Side-chain changes in a nanobody against a Dactylosporangium phosphopantetheine-binding protein

The surface this nanobody covers is mostly one face of a helix near the N-terminus of a phosphopantetheine-binding protein from Dactylosporangium. Acidic side chains are interspersed there with small nonpolar ones, and loops lie alongside. Target and binder are modeled together, so every structure and binding outcome here is a prediction rather than a measurement.

Target sequence: MSVDVERDALREELFAMVSRSTGGALESGESFGVATEFPDTGMTSISYLELIDGLETKYGVVVDLESDGLRLTSIDKVVDFLLEQGVAA

Starting nanobody: QVQLQESGGGLVMTGGSLRLSCAVSGRTDDVLMYAWFRQAPGKEREFVSGMFWLSGKTYSADSVKDRFTISRDKTKNTVYLQMNSLKPEDTAVYYCAATENPGSRSLFDPDGYDYWGQGTQVTVSS

Modelled complex:
Amino acid sequence: MSVDVERDALREELFAMVSRSTGGALESGESFGVATEFPDTGMTSISYLELIDGLETKYGVVVDLESDGLRLTSIDKVVDFLLEQGVAA
Amino acid sequence: QVQLQESGGGLVMTGGSLRLSCAVSGRTDDVLMYAWFRQAPGKEREFVSGMFWLSGKTYSADSVKDRFTISRDKTKNTVYLQMNSLKPEDTAVYYCAATENPGSRSLFDPDGYDYWGQGTQVTVSS
Repeated sequence: MSVDVERDALREELFAMVSRSTGGALESGESFGVATEFPDTGMTSISYLELIDGLETKYGVVVDLESDGLRLTSIDKVVDFLLEQGVAA
Repeated sequence: QVQLQESGGGLVMTGGSLRLSCAVSGRTDDVLMYAWFRQAPGKEREFVSGMFWLSGKTYSADSVKDRFTISRDKTKNTVYLQMNSLKPEDTAVYYCAATENPGSRSLFDPDGYDYWGQGTQVTVSS
């Protein structure tokens, strides 16, 4: 139960961040959910880099685009990464 | 700053229903989660039900999840708690709470929330 709510809380924050980095073009809904791959949405490279910068700033994590970039391609993959980094207190 | 104001409390018979409202005002754009807590006399404040604002995903304490439903009206900036099949054990002051940063918080604990209303009394009589 607490792991489930922890994931949902991170998902909520990431949806807000993706909305911000895309100027509101991507919002939580039927066409954009936790498993939706960012490349399939038409997300631009600039929006993606802004999202990554936001993750580093908000959560204090370090993202290596060469090693991490291929795995940070959906909301849930980012959640998995943040949990591996120990983000949830 | 965010202000929360609860209403809808009162006296009700066992088996009855009430709907609580939490009117939300101020700088609400960044709030991502709302919750209801309750405090009975001599007890600590306990989690009742909560809702993530963007996704609409809800969580409820086991003791109420078949009887209480949290919901929202985005156009009125209002959060609701529908309480059905009320029992004397539900007697408490009910508080609305909110946070902007649910991802780093203990969401079943009062310490996880930044903004609080003043509370509304619910009394369930036999």

Numbering runs sequentially along each chain, with no antibody scheme. At the start, the binder's CDR2 lies over target D8 and E12, with CDR1 near target A16 and CDR3 reaching target M1, V5, A9 and E13. Each variant is made from the best design so far, called the baseline, and compared with it. All changes are in the binder.

1. With Y59K in CDR2, predicted affinity falls. The tyrosine lies against target D4, V5 and D8, hydrogen bonding to D8 and to the backbone of the other two. Lysine keeps the V5 contact and forms a salt bridge with D8, but gives up those hydrogen bonds, while binder K57 ends up near the like charge of target R11. The new charge pair apparently cannot replace the ring and its hydroxyl.

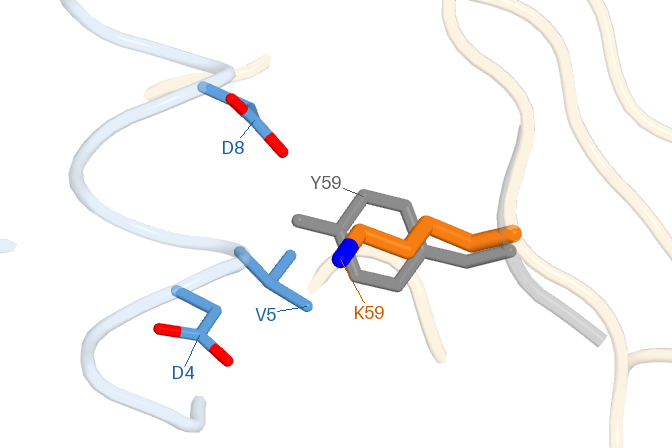
Y59K beside target D4, V5 and D8, with the old side chain in gray, the new one in orange and target residues in blue. Only one of the repeated predictions is pictured each time, with dashes for its possible hydrogen bonds; the discussion ignores those that don't recur across predictions.

2. N101S in CDR3 leaves predicted affinity about where it was. Asparagine and serine both hydrogen bond to target K58, so the shorter polar group seems to do the same job. The starting design remains the baseline.

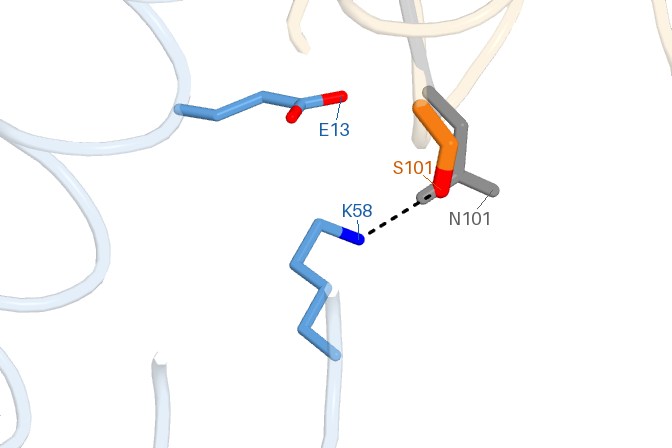
N101S with target E13 and K58.

3. The CDR2 variant S55Y is predicted to bind more tightly. Serine hydrogen bonds to target E12 through both side chain and backbone. Tyrosine keeps the backbone bond, spreads its ring across target D8, R11, F15 and V34, and hydrogen bonds to R11. The backbone of binder L54 also gains a bond to target S28, although binder N101 loses its bond to target K58. The ring probably pays off by covering a partly nonpolar patch that serine is too small to fill. S55Y joins the baseline.

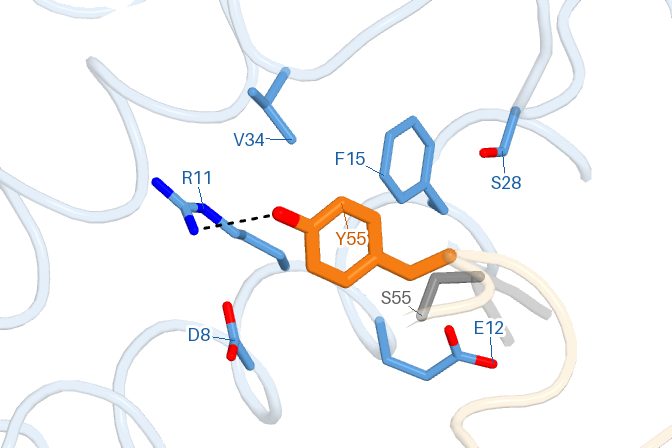
S55Y among target D8, R11, E12, F15, S28 and V34.

4. Next door, L54I lowers predicted affinity. Both isomers touch target E12, F15 and A16 and keep a backbone bond to E12, but the backbone bond to target S28 disappears. Isoleucine branches closer to the main chain, which may make this loop harder to seat.

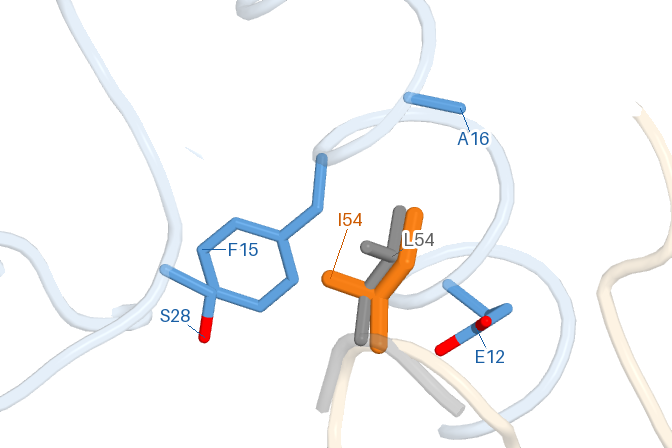
L54I with target E12, F15, A16 and S28.

5. For Y55F+K57N, both in CDR2, predicted affinity falls sharply. Phenylalanine covers the same patch as tyrosine but has no hydroxyl to bond with target R11. Asparagine still touches target D8, with a neutral hydrogen bond replacing lysine's salt bridge. Two polar interactions are lost or downgraded together, so the drop cannot be assigned to either change alone.

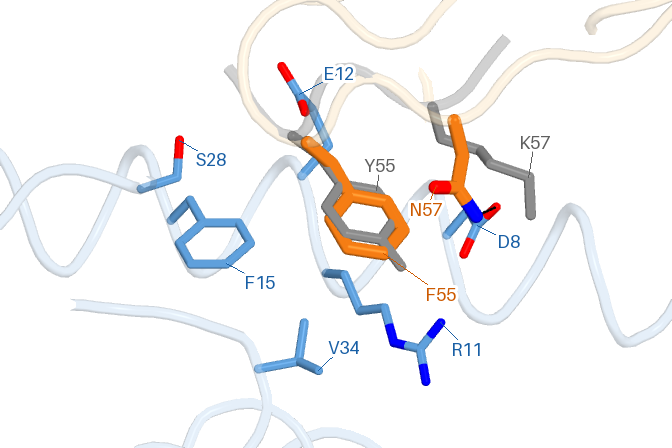
Y55F+K57N with target D8, R11, E12, F15, S28 and V34.

6. F52Y, also in CDR2, makes no appreciable difference to predicted binding. Either ring rests on target D8, A9 and E12. The hydroxyl adds a hydrogen bond to the backbone of A9, while binder F108 loses contact with target V5. These effects may cancel, and the baseline keeps F52.

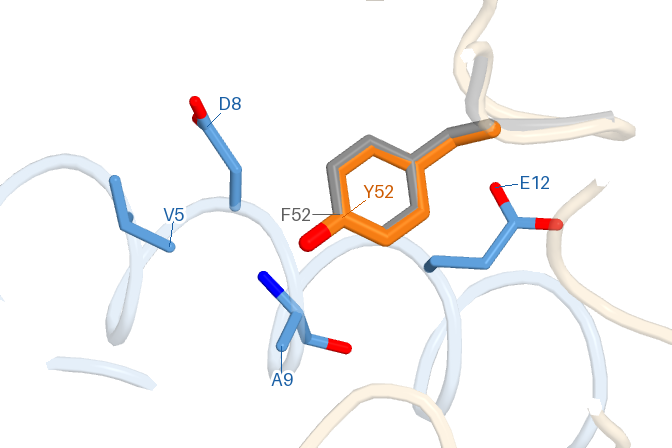
F52Y near target V5, D8, A9 and E12.

7. In CDR1, D30W+L32D is predicted to bind more weakly. Tryptophan reaches target A16, S19 and R20 from a position that had no steady contact. Meanwhile, the leucine that lay against target E12, E13 and A16 becomes an aspartate that only grazes E12. Losing that cover and putting a negative charge near two glutamates is a plausible cause, but neither change is tested alone.

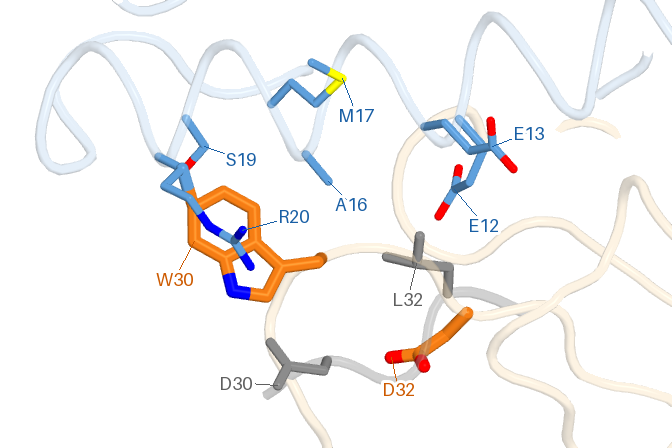
D30W+L32D with target E12, E13, A16, M17, S19 and R20.

8. Y59K, this time on the baseline carrying Y55, again reduces predicted affinity. Tyrosine's contacts with target V5 and D8, including the hydrogen bond to D8, give way to a salt bridge with D8. As before, binder K57 sits close to target R11 and binder F108 leaves target V5. The repeat suggests that an acidic neighbor is not reason enough to trade this ring for a positive charge.

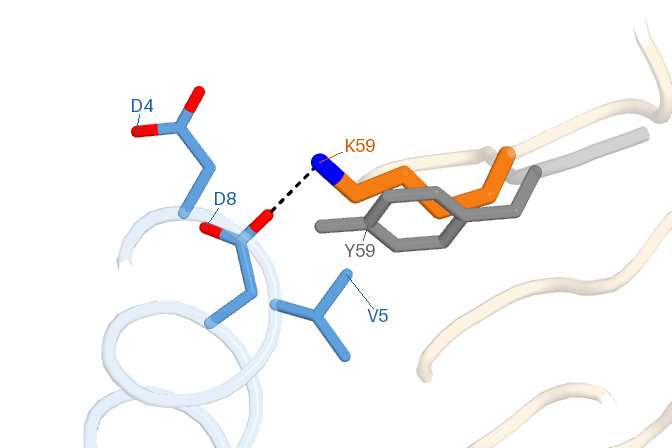
Y59K beside target D4, V5 and D8.

9. Predicted affinity rises with N101M+P102T in CDR3. By now, both original residues only brush the target. Threonine, which offers hydrogen bond donors that proline lacks, bonds to target E13 and touches the C-terminal A89. Methionine makes no steady contact. The contacts point toward threonine, but the pair is not separated and methionine could act indirectly through the loop's shape. Both changes are carried forward.

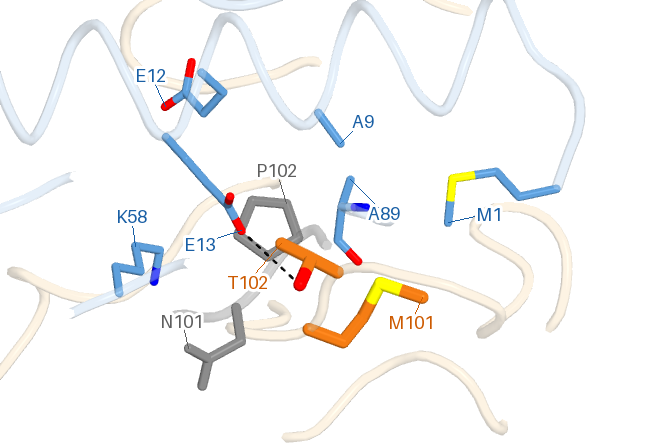
N101M+P102T with target M1, A9, E12, E13, K58 and A89.

10. Further along CDR3, R105I leaves predicted affinity essentially level. Isoleucine settles against target M1, which arginine only skims. A nonpolar contact with a chain end, often a mobile region, may be worth little. R105 stays.

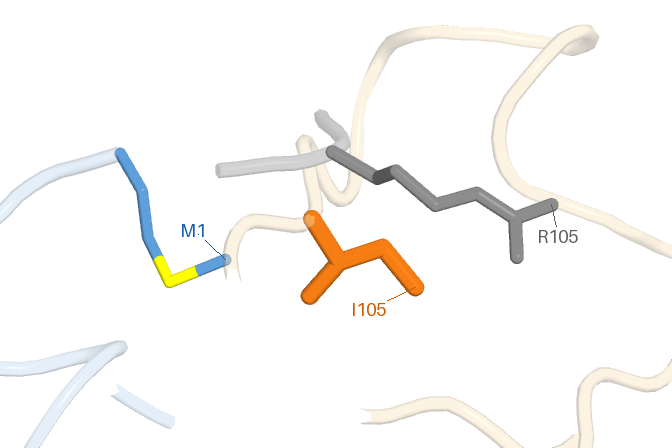
R105I next to target M1.

11. R105N is likewise predicted to bind about as tightly as the baseline. Asparagine, like arginine, makes only glancing contact with target M1. Charged, nonpolar and neutral polar side chains all fare alike here, suggesting that the position contributes little.

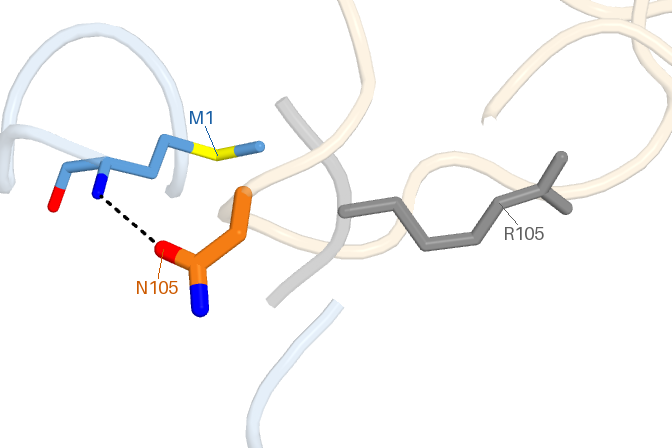
R105N next to target M1.

12. With F52V, the nanobody is predicted to bind far more weakly. Phenylalanine spans target D8, A9 and E12, whereas the valine variant yields no reliable bound arrangement, so its contacts cannot be read. Since tyrosine is tolerated, a reasonable inference is that this spot needs a broad ring to lie over the small alanine and its neighbors.

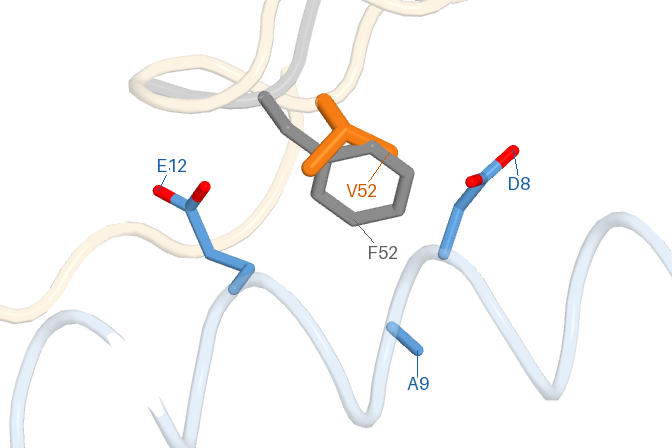
F52V with target D8, A9 and E12.

13. Predicted affinity holds steady with L32Y in CDR1. Leucine and tyrosine both lean on target E12 and E13, and the larger side chain finds no new partner. The baseline retains leucine.

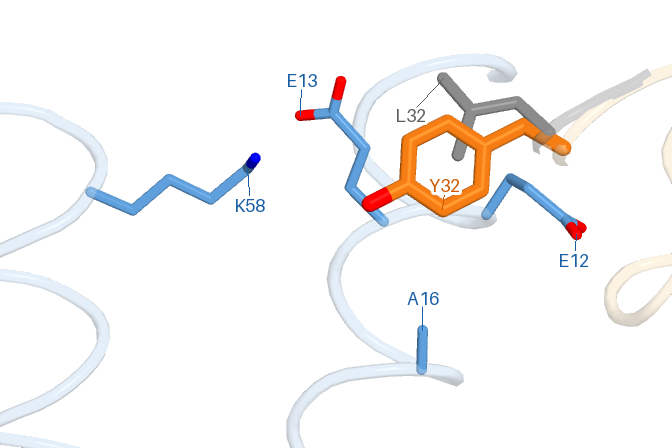
L32Y with target E12, E13, A16 and K58.

14. Combining L54I+G103S makes predicted affinity fall. Isoleucine again loses the backbone bond to target S28. In CDR3, glycine's backbone hydrogen bonds to that of target A89, while serine has no lasting contact. L54I was already unfavorable alone on an earlier baseline, so the cost of G103S, if any, is unclear.

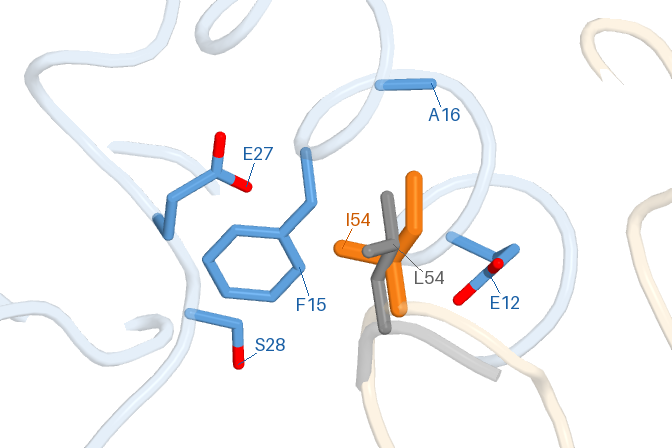
The L54I change with target E12, F15, A16, E27 and S28.

15. L54Y is predicted to bind more tightly. Tyrosine preserves leucine's contacts with target E12, F15 and A16, along with the backbone bond to E12, and extends to target S19. The backbone bond to target S28 passes from binder position 54 to Y55, and K74 in the binder's framework gains a salt bridge with target E27. Binder L32 loses contact with target E13. Unlike isoleucine, the ring covers more of the helix while CDR2 keeps its link to S28, which may explain the gain. L54Y enters the baseline.

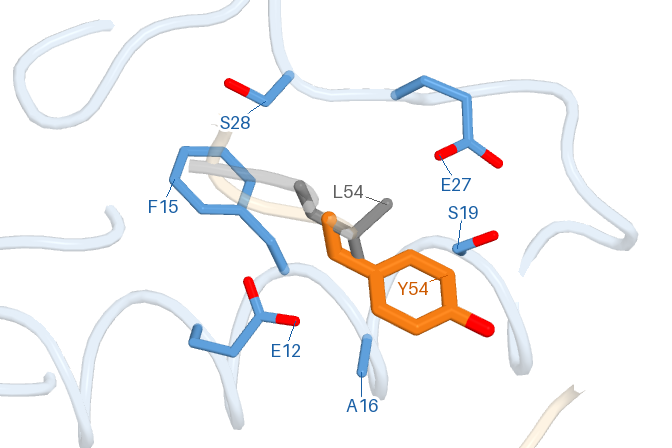
L54Y with target E12, F15, A16, S19, E27 and S28.

16. Y54G sends predicted affinity down steeply. Glycine retains the backbone bond to target E12 but none of the ring's contacts with E12, F15, A16 and S19. Binder W53 also loses its backbone bond to E12, and the salt bridge from binder K74 to target E27 breaks. The large side chain probably both covers the helix and steadies the surrounding interface.

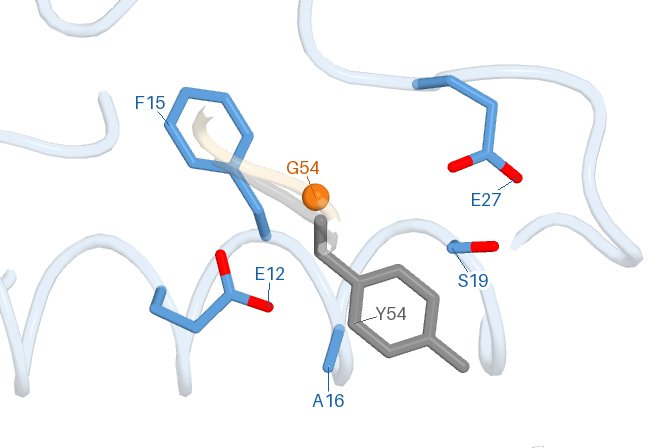
Y54G with target E12, F15, A16, S19 and E27.

17. The reversion Y55S lowers predicted affinity. Serine keeps the backbone bonds to target E12 and S28, touches F15 and regains its side-chain bond to E12. However, the contacts with target D8, R11 and V34 go, as do the hydrogen bond to R11 and the salt bridge from binder K57 to target D8. This mirrors the third variant and supports tyrosine's value in both backgrounds.

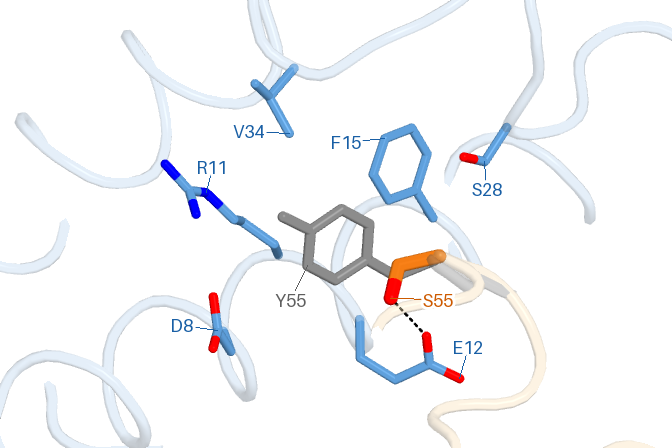
Y55S among target D8, R11, E12, F15, S28 and V34.

The best design overall carries L54Y+S55Y+N101M+P102T. It is predicted to bind far more tightly than the starting nanobody, and its interface is modeled with confidence.

Final nanobody: QVQLQESGGGLVMTGGSLRLSCAVSGRTDDVLMYAWFRQAPGKEREFVSGMFWYYGKTYSADSVKDRFTISRDKTKNTVYLQMNSLKPEDTAVYYCAATEMTGSRSLFDPDGYDYWGQGTQVTVSS

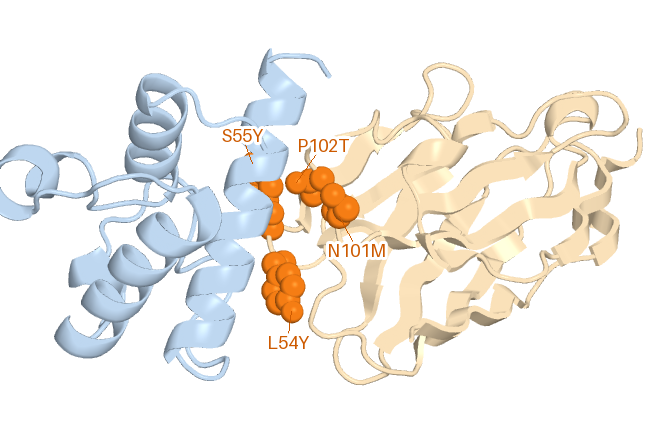
The whole final complex, with the target in pale blue, the binder in pale orange and side chains that differ from the start as orange spheres.

The predictions favor a binder that covers this acidic helix with aromatic rings from CDR2, while the backbone at binder positions 53 to 55 hydrogen bonds to target E12. Position 52 suits phenylalanine or tyrosine over target A9. Tyrosine does best among the residues tried at 54, across target F15, A16 and S19, at 55, against target R11, F15 and V34, and at 59, beside target V5 and D8. Binder K57 supplies a salt bridge to D8, although its worth is not isolated.

Around that core, the models favor M101 with T102 as a pair, with the threonine bonding to target E13. They accept leucine or tyrosine at binder position 32 and show little preference at 105. They argue against shrinking the rings at 52, 54 or 55, placing isoleucine at 54, or swapping Y59 for lysine. The combinations Y55F+K57N and D30W+L32D are also disfavored, so the cautious choice is to preserve the polar partners of target D8 and R11 and keep new negative charge away from target E12 and E13.